# Substitutions in a minibinder against SigZ

The target is the RNA polymerase sigma factor SigZ from Clostridia: MSASGEIASCLKTMIEHLPEKYKEAIMLTEFYELTQKELSERLGLSLSGAKSKVQRARGLLKEMLLGCCHLEFDRLGNIIEYSHKTKDCKFC

The starting design is a helical minibinder of 83 residues: MKLSLEDIVTLFFEEIAKKKGGDPSEYAIDLQLFGGRDILKALEEFFDNLPKEVIEEEAKEQFKEYIENVKKRSKKFKKKAKN

Modelled complex:
Amino acid sequence: MSASGEIASCLKTMIEHLPEKYKEAIMLTEFYELTQKELSERLGLSLSGAKSKVQRARGLLKEMLLGCCHLEFDRLGNIIEYSHKTKDCKFC
Amino acid sequence: MKLSLEDIVTLFFEEIAKKKGGDPSEYAIDLQLFGGRDILKALEEFFDNLPKEVIEEEAKEQFKEYIENVKKRSKKFKKKAKN
Repeated sequence: MSASGEIASCLKTMIEHLPEKYKEAIMLTEFYELTQKELSERLGLSLSGAKSKVQRARGLLKEMLLGCCHLEFDRLGNIIEYSHKTKDCKFC
Repeated sequence: MKLSLEDIVTLFFEEIAKKKGGDPSEYAIDLQLFGGRDILKALEEFFDNLPKEVIEEEAKEQFKEYIENVKKRSKKFKKKAKN
């Protein structure tokens, strides 16, 4: 089983644990590929407000991932090793 | 000695961390998980701004493949995470 496949499963669970407003922003922009302008129109936000929400949502996911997992990268930035920092990580 | 693809990508992560702060690995996470359109654009610009004579000939084509593979992996990763 590849490390990226395991991380994808964890990421799905992490997204489900996001506050709803950030989960929505991530789903629409990253998975349904709305532009930030389209997101702003959908949610009734300014363009800068939509950008800020997406950045905050990404930051929360990154914090969850790094809090739960140890990652090793090669020189190209590929993830080559994955392990849990704690057995109590509820996302994996 | 000319720059390999690995040298170029390493230099890019070091430069962006220098400008924006943080550790280079944070930008690797953004690139690999989110396929960050901003990071990919910045990487392409960084590559385009390098003098061509310092780049290994093989690295030029390898860079194109690397960018395509990052985009492809990001889409596969997001598809798995969405399901």

The site on SigZ is largely helical. Its helices present nonpolar side chains, including I7, L11, F31, L61 and L65, alongside the charged E30, R58 and K62. A strand contributes F73, and the adjoining loop supplies R75 through I79.

All structures and effects on binding described here are computed predictions, not laboratory measurements. Each variant is built on the running best, initially the starting design, and compared with it.

## Variant 1: N83→D

The binder's terminal residue, N83, hydrogen-bonds through its backbone to target K12. N83→D leaves predicted binding level with the running best.

D83 keeps that bond, although binder K82 stops packing against target F31. A backbone interaction needs no particular side chain, which probably explains the tolerance. N83 stays.

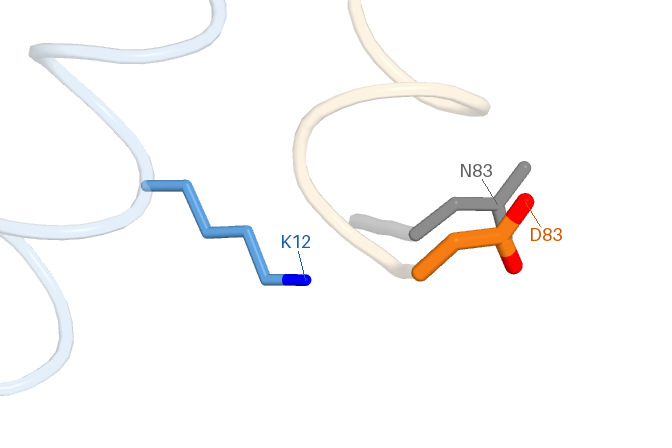
N83→D beside target K12, with the old side chain in gray, the new one in orange and the target in blue. Dashes in these pictures mark polar contacts in a single prediction; the text goes by what most predictions agree on, which may be fewer bonds.

## Variant 2: F34→P

F34, in binder helix 2, rests against target R58 and L61. With F34→P in place, modelled binding is weaker than for the running best.

The variant cannot be placed reliably on the target, so its contacts are unknown. Proline offers less nonpolar surface and lacks the backbone NH used in helical hydrogen bonding, and either could matter. F34 stays.

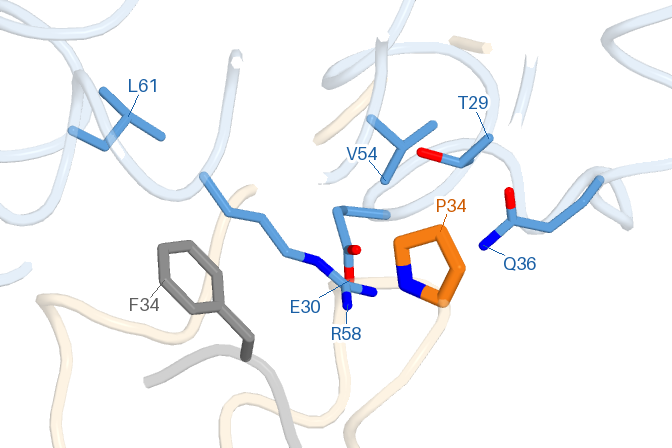
F34→P, laid onto the earlier design's pose, near target E30, R58 and L61.

## Variant 3: L5→F

L5, in binder helix 1, touches target L76. In silico, the affinity of the L5→F variant is on par with the running best.

F5 still meets L76. Elsewhere, binder L33 gains contact with target L65, while other contacts lapse, including the hydrogen bond from binder R73 to target N78. Either hydrophobic residue seems adequate at position 5, and L5 is retained.

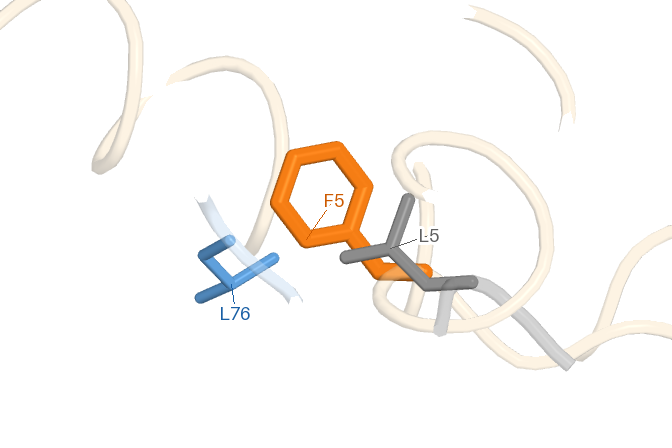
L5→F beside target L76.

## Variant 4: A81→I

A81, in binder helix 4, lies against target L11 and F31. In the presence of A81→I, predicted binding is enhanced.

I81 keeps both partners and also reaches target A8. The larger, branched side chain probably fills nonpolar space that alanine's methyl group leaves open. This variant becomes the running best.

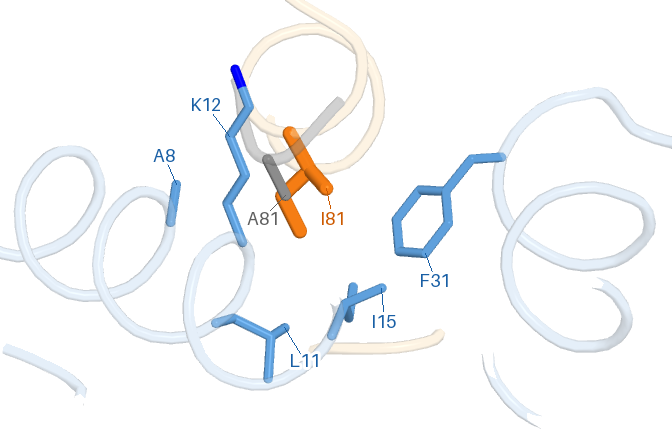
A81→I among target A8, L11, K12, I15 and F31.

## Variant 5: T10→S

T10, in binder helix 1, hydrogen-bonds to target R75. When introduced into this binder, T10→S has essentially no effect on computed binding.

S10 retains a hydroxyl but only grazes R75, suggesting that the hydrogen bond contributes little, as is common where water can compete for polar groups. The running best is unchanged.

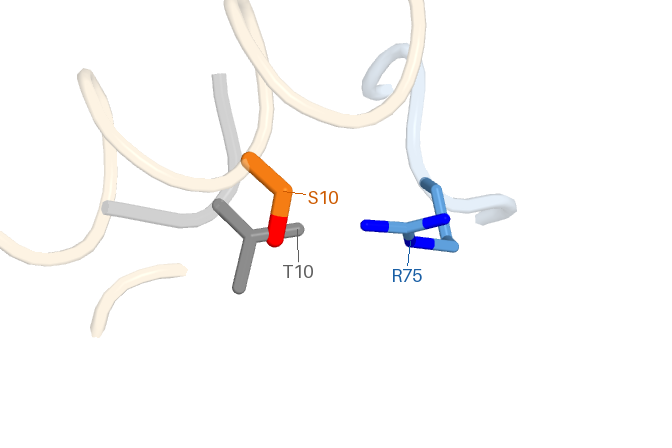
T10→S beside target R75.

## Variant 6: E6→L

E6, in binder helix 1, lies against target R75 and L76 and forms a salt bridge with the arginine. E6→L lowers predicted binding relative to the running best.

L6 touches the same residues, and binder F34 gains contact with target L11, but the salt bridge is gone. Packing apparently cannot replace a negative charge near R75. E6 stays.

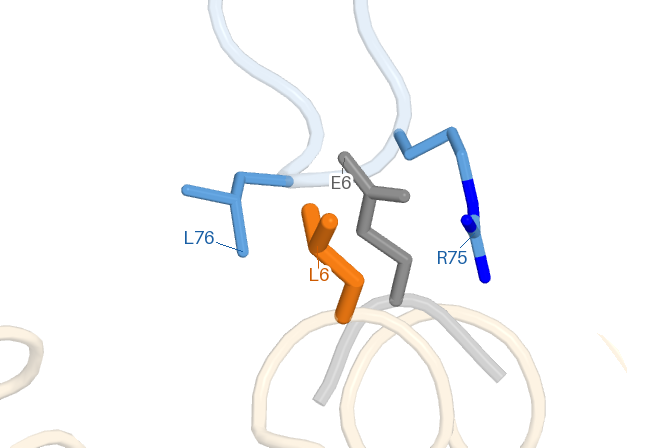
E6→L beside target R75 and L76.

## Variant 7: Q32→A

In the running best, Q32 of binder helix 2 contacts target N78. The computed affinity of the Q32→A variant is about the same.

A32 meets target I79 instead. Binder R37 gains a hydrogen bond to the backbone of target T29 and binder K80 reaches target G5, while binder S25 leaves target F73. These shifts may offset one another. Q32 is retained.

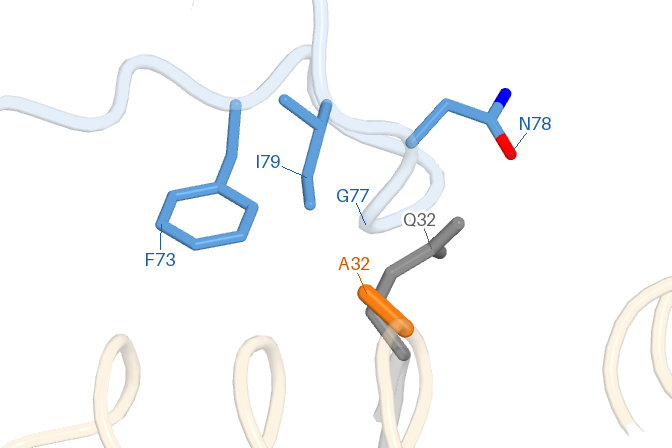
Q32→A near target F73, G77, N78 and I79.

## Variant 8: E26→W

E26, in binder helix 2, only brushes target K62. In the presence of E26→W, modelled binding appears unaffected.

W26 lies against target K62 and L66, but binder I29 loses its own contact with K62. Despite small gains elsewhere, the large ring may mostly trade one contact for another. E26 stays.

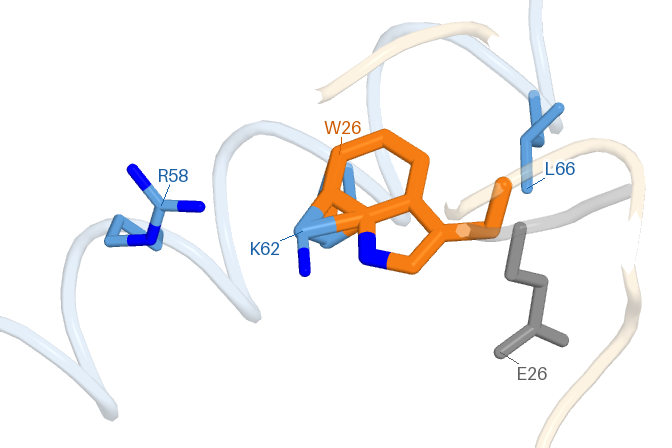
E26→W near target R58, K62 and L66.

## Variant 9: V9→K

V9, in binder helix 1, sits against target L76. Introducing V9→K is predicted to impair binding.

No dependable bound structure emerges. A plausible reason is that a long, charged side chain disrupts the nonpolar packing around L76, and it may also repel the neighbouring target R75. V9 stays.

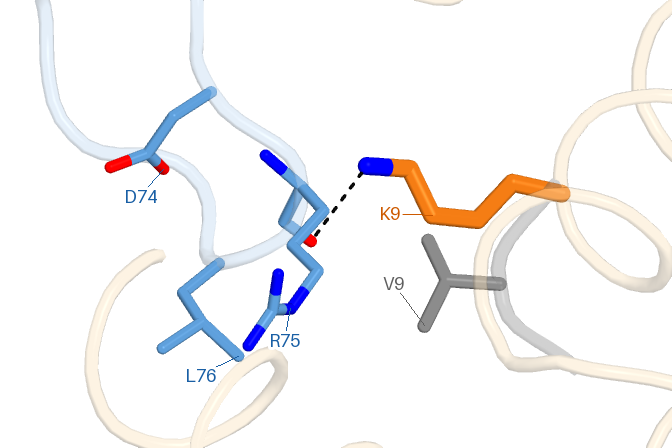
V9→K near target D74, R75 and L76.

## Variant 10: T10→S and G36→S

Binder T10 hydrogen-bonds to target R75, while G36, in the loop after binder helix 2, has only marginal contact with target R58. Together, T10→S and G36→S raise predicted binding above the running best.

S10 again scarcely reaches R75, whereas S36 forms a hydrogen bond to target E30. Binder F13, I29 and F34 also gain contacts with target L76, L65 and L11, respectively. Since T10→S alone is neutral on the same background, the gain probably comes from S36, whose hydroxyl suits a carboxylate partner, though a joint effect remains possible. Both substitutions are carried forward.

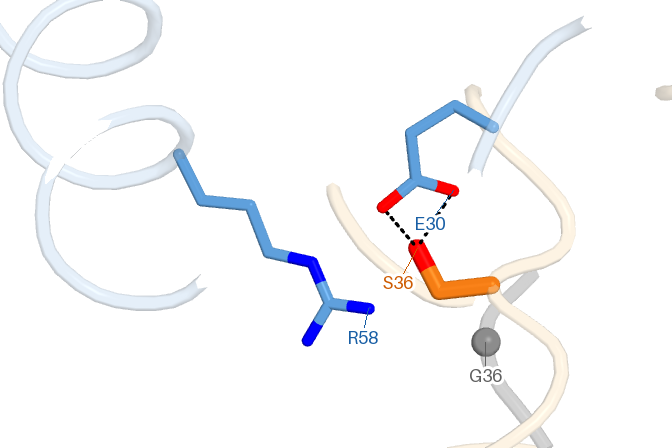
G36→S near target E30 and R58.

## Variant 11: F34→L

Binder F34 now nestles against target L11, F31 and L61. With F34→L in place, expected binding is about the same as for the running best.

L34 makes only light contact with target L11, E30, R58 and L61, while binder S36 gains a hydrogen bond to R58 that may compensate. An aromatic ring therefore seems dispensable when the replacement is hydrophobic and fits a helix. F34 is retained.

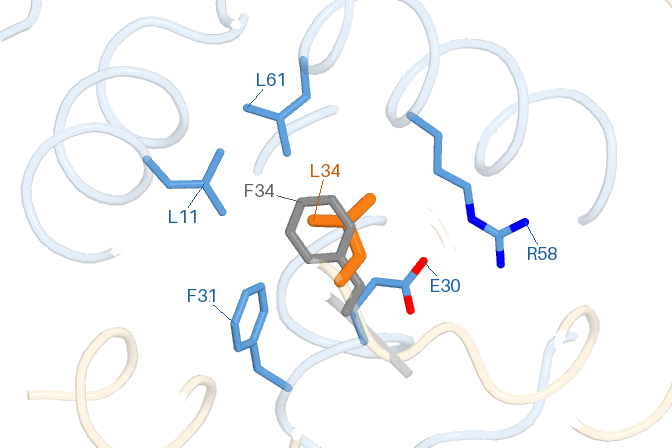
F34→L among target L11, E30, F31, R58 and L61.

## Variant 12: F34→R

The same binder phenylalanine, against target L11, F31 and L61, is changed to arginine. In silico, affinity declines sharply relative to the running best.

The bound arrangement is too uncertain to read contacts from. Arginine would bring a charge into a nonpolar patch and close to the positive target R58, which could explain why it fares so differently from leucine. F34 stays.

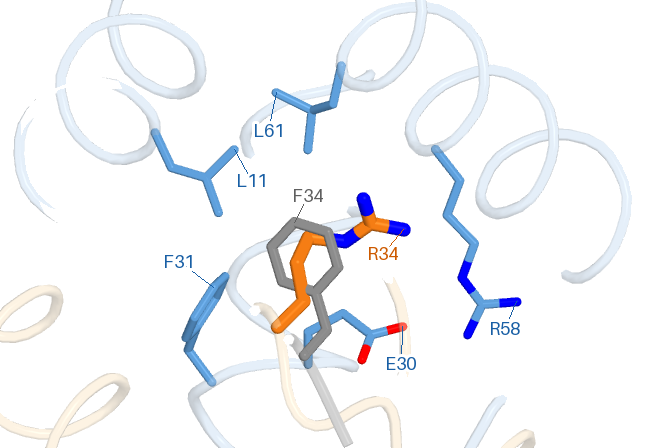
F34→R among target L11, E30, F31, R58 and L61.

## Variant 13: L33→F

L33, in binder helix 2, contacts target I7 and I79. In the presence of L33→F, predicted binding is greatly enhanced.

F33 keeps those partners and extends to target L11. Several peripheral contacts shift, but the likeliest explanation is that the broad ring better fills the hydrophobic space between the target's first helix and I79. This variant becomes the running best.

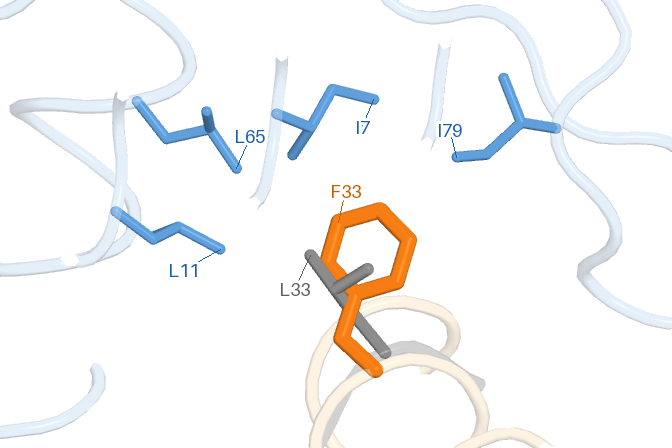
L33→F among target I7, L11, L65 and I79.

## Variant 14: R73→Y

R73, in binder helix 4, hydrogen-bonds to target N78. When introduced into this binder, R73→Y severely impairs modelled binding.

Y73 loses that bond and merely skims target S4, and binder Q32 loses its hydrogen bond to the backbone of target L76. The rigid ring may unsettle the polar contacts along this target loop. Loss of the N78 bond alone is an incomplete explanation, since it also lapses in the neutral L5→F variant. R73 stays.

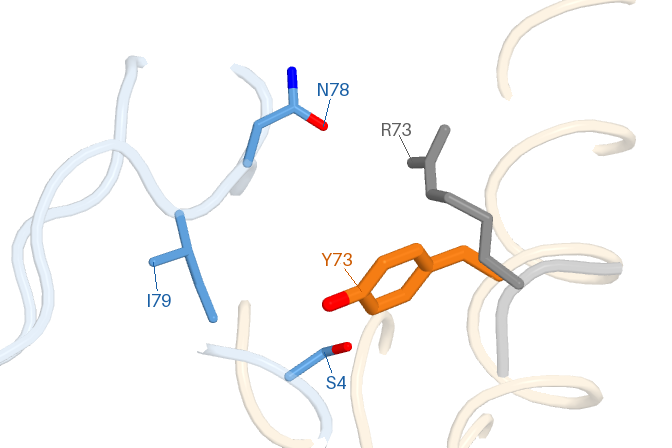
R73→Y near target S4, N78 and I79.

## Variant 15: V9→L and F77→Q

Binder V9 touches target L76, and F77 in binder helix 4 covers target S4, I7, A8 and L11. Combining V9→L and F77→Q puts predicted binding far below the running best.

The complex cannot be modelled with confidence. Polar glutamine is probably a poor substitute for a ring on this largely nonpolar surface, but leucine could also crowd L76. Neither substitution is tested alone, so the loss cannot be assigned, and neither is kept.

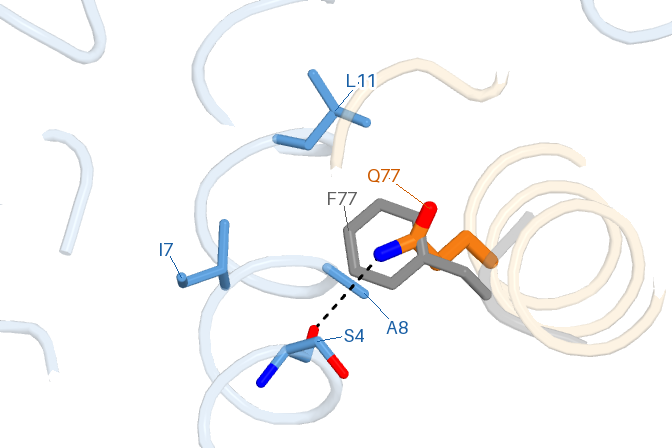
F77→Q near target S4, I7, A8 and L11.

## Variant 16: S36→R

Binder loop residue S36 hydrogen-bonds to target E30. With S36→R in place, computed binding is much weaker than for the running best.

R36 gives up that bond and lies against target R58, with target K62 also close. Binder F33 loses contact with target L11 as well. Repulsion between positive charges probably contributes, a cost that neither glycine nor serine incurs. S36 stays.

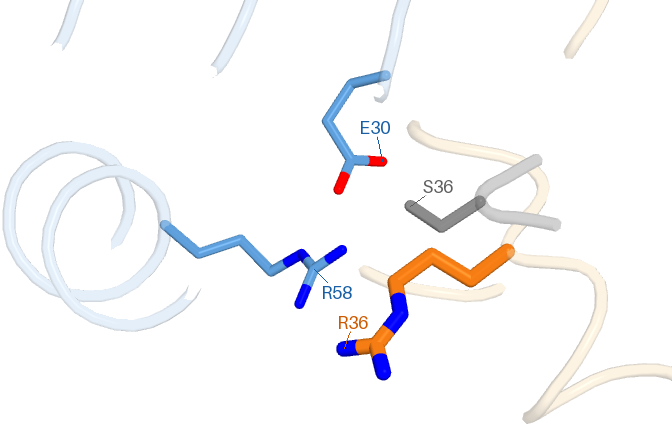
S36→R near target E30 and R58.

## The final design and what SigZ wants

The overall best is variant 13, which carries T10→S, L33→F, G36→S and A81→I. Its interface is modelled with confidence, and its predicted binding is far better than that of the starting design.

Its sequence is: MKLSLEDIVSLFFEEIAKKKGGDPSEYAIDLQFFGSRDILKALEEFFDNLPKEVIEEEAKEQFKEYIENVKKRSKKFKKKIKN

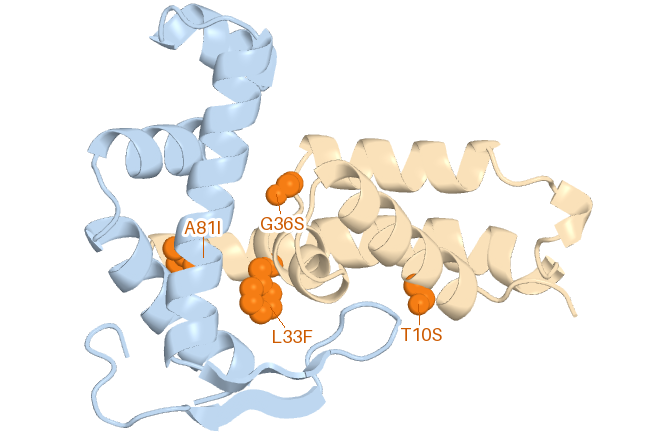
The final complex, with the target in pale blue, the binder in pale orange and side chains that differ from the start as orange spheres.

The predictions favor substantial hydrophobic side chains facing target I7, A8, L11 and F31: phenylalanine at binder position 33, isoleucine at 81, and phenylalanine or leucine at 34. Binder F77 probably belongs in this group, although its contribution is not isolated.

Around this core, they favor a binder with valine at 9 against target L76, glutamate at 6 near target R75, serine at 36 for target E30, and arginine at 73 by target N78. Binder positions 5, 10, 26, 32 and 83 tolerate the substitutions tried without benefiting from them.

The predictions disfavor positive charge at binder positions 9, 34 and 36, proline at 34, leucine at 6 and tyrosine at 73. Added bulk looks most useful where it extends existing nonpolar packing along the target's first helix.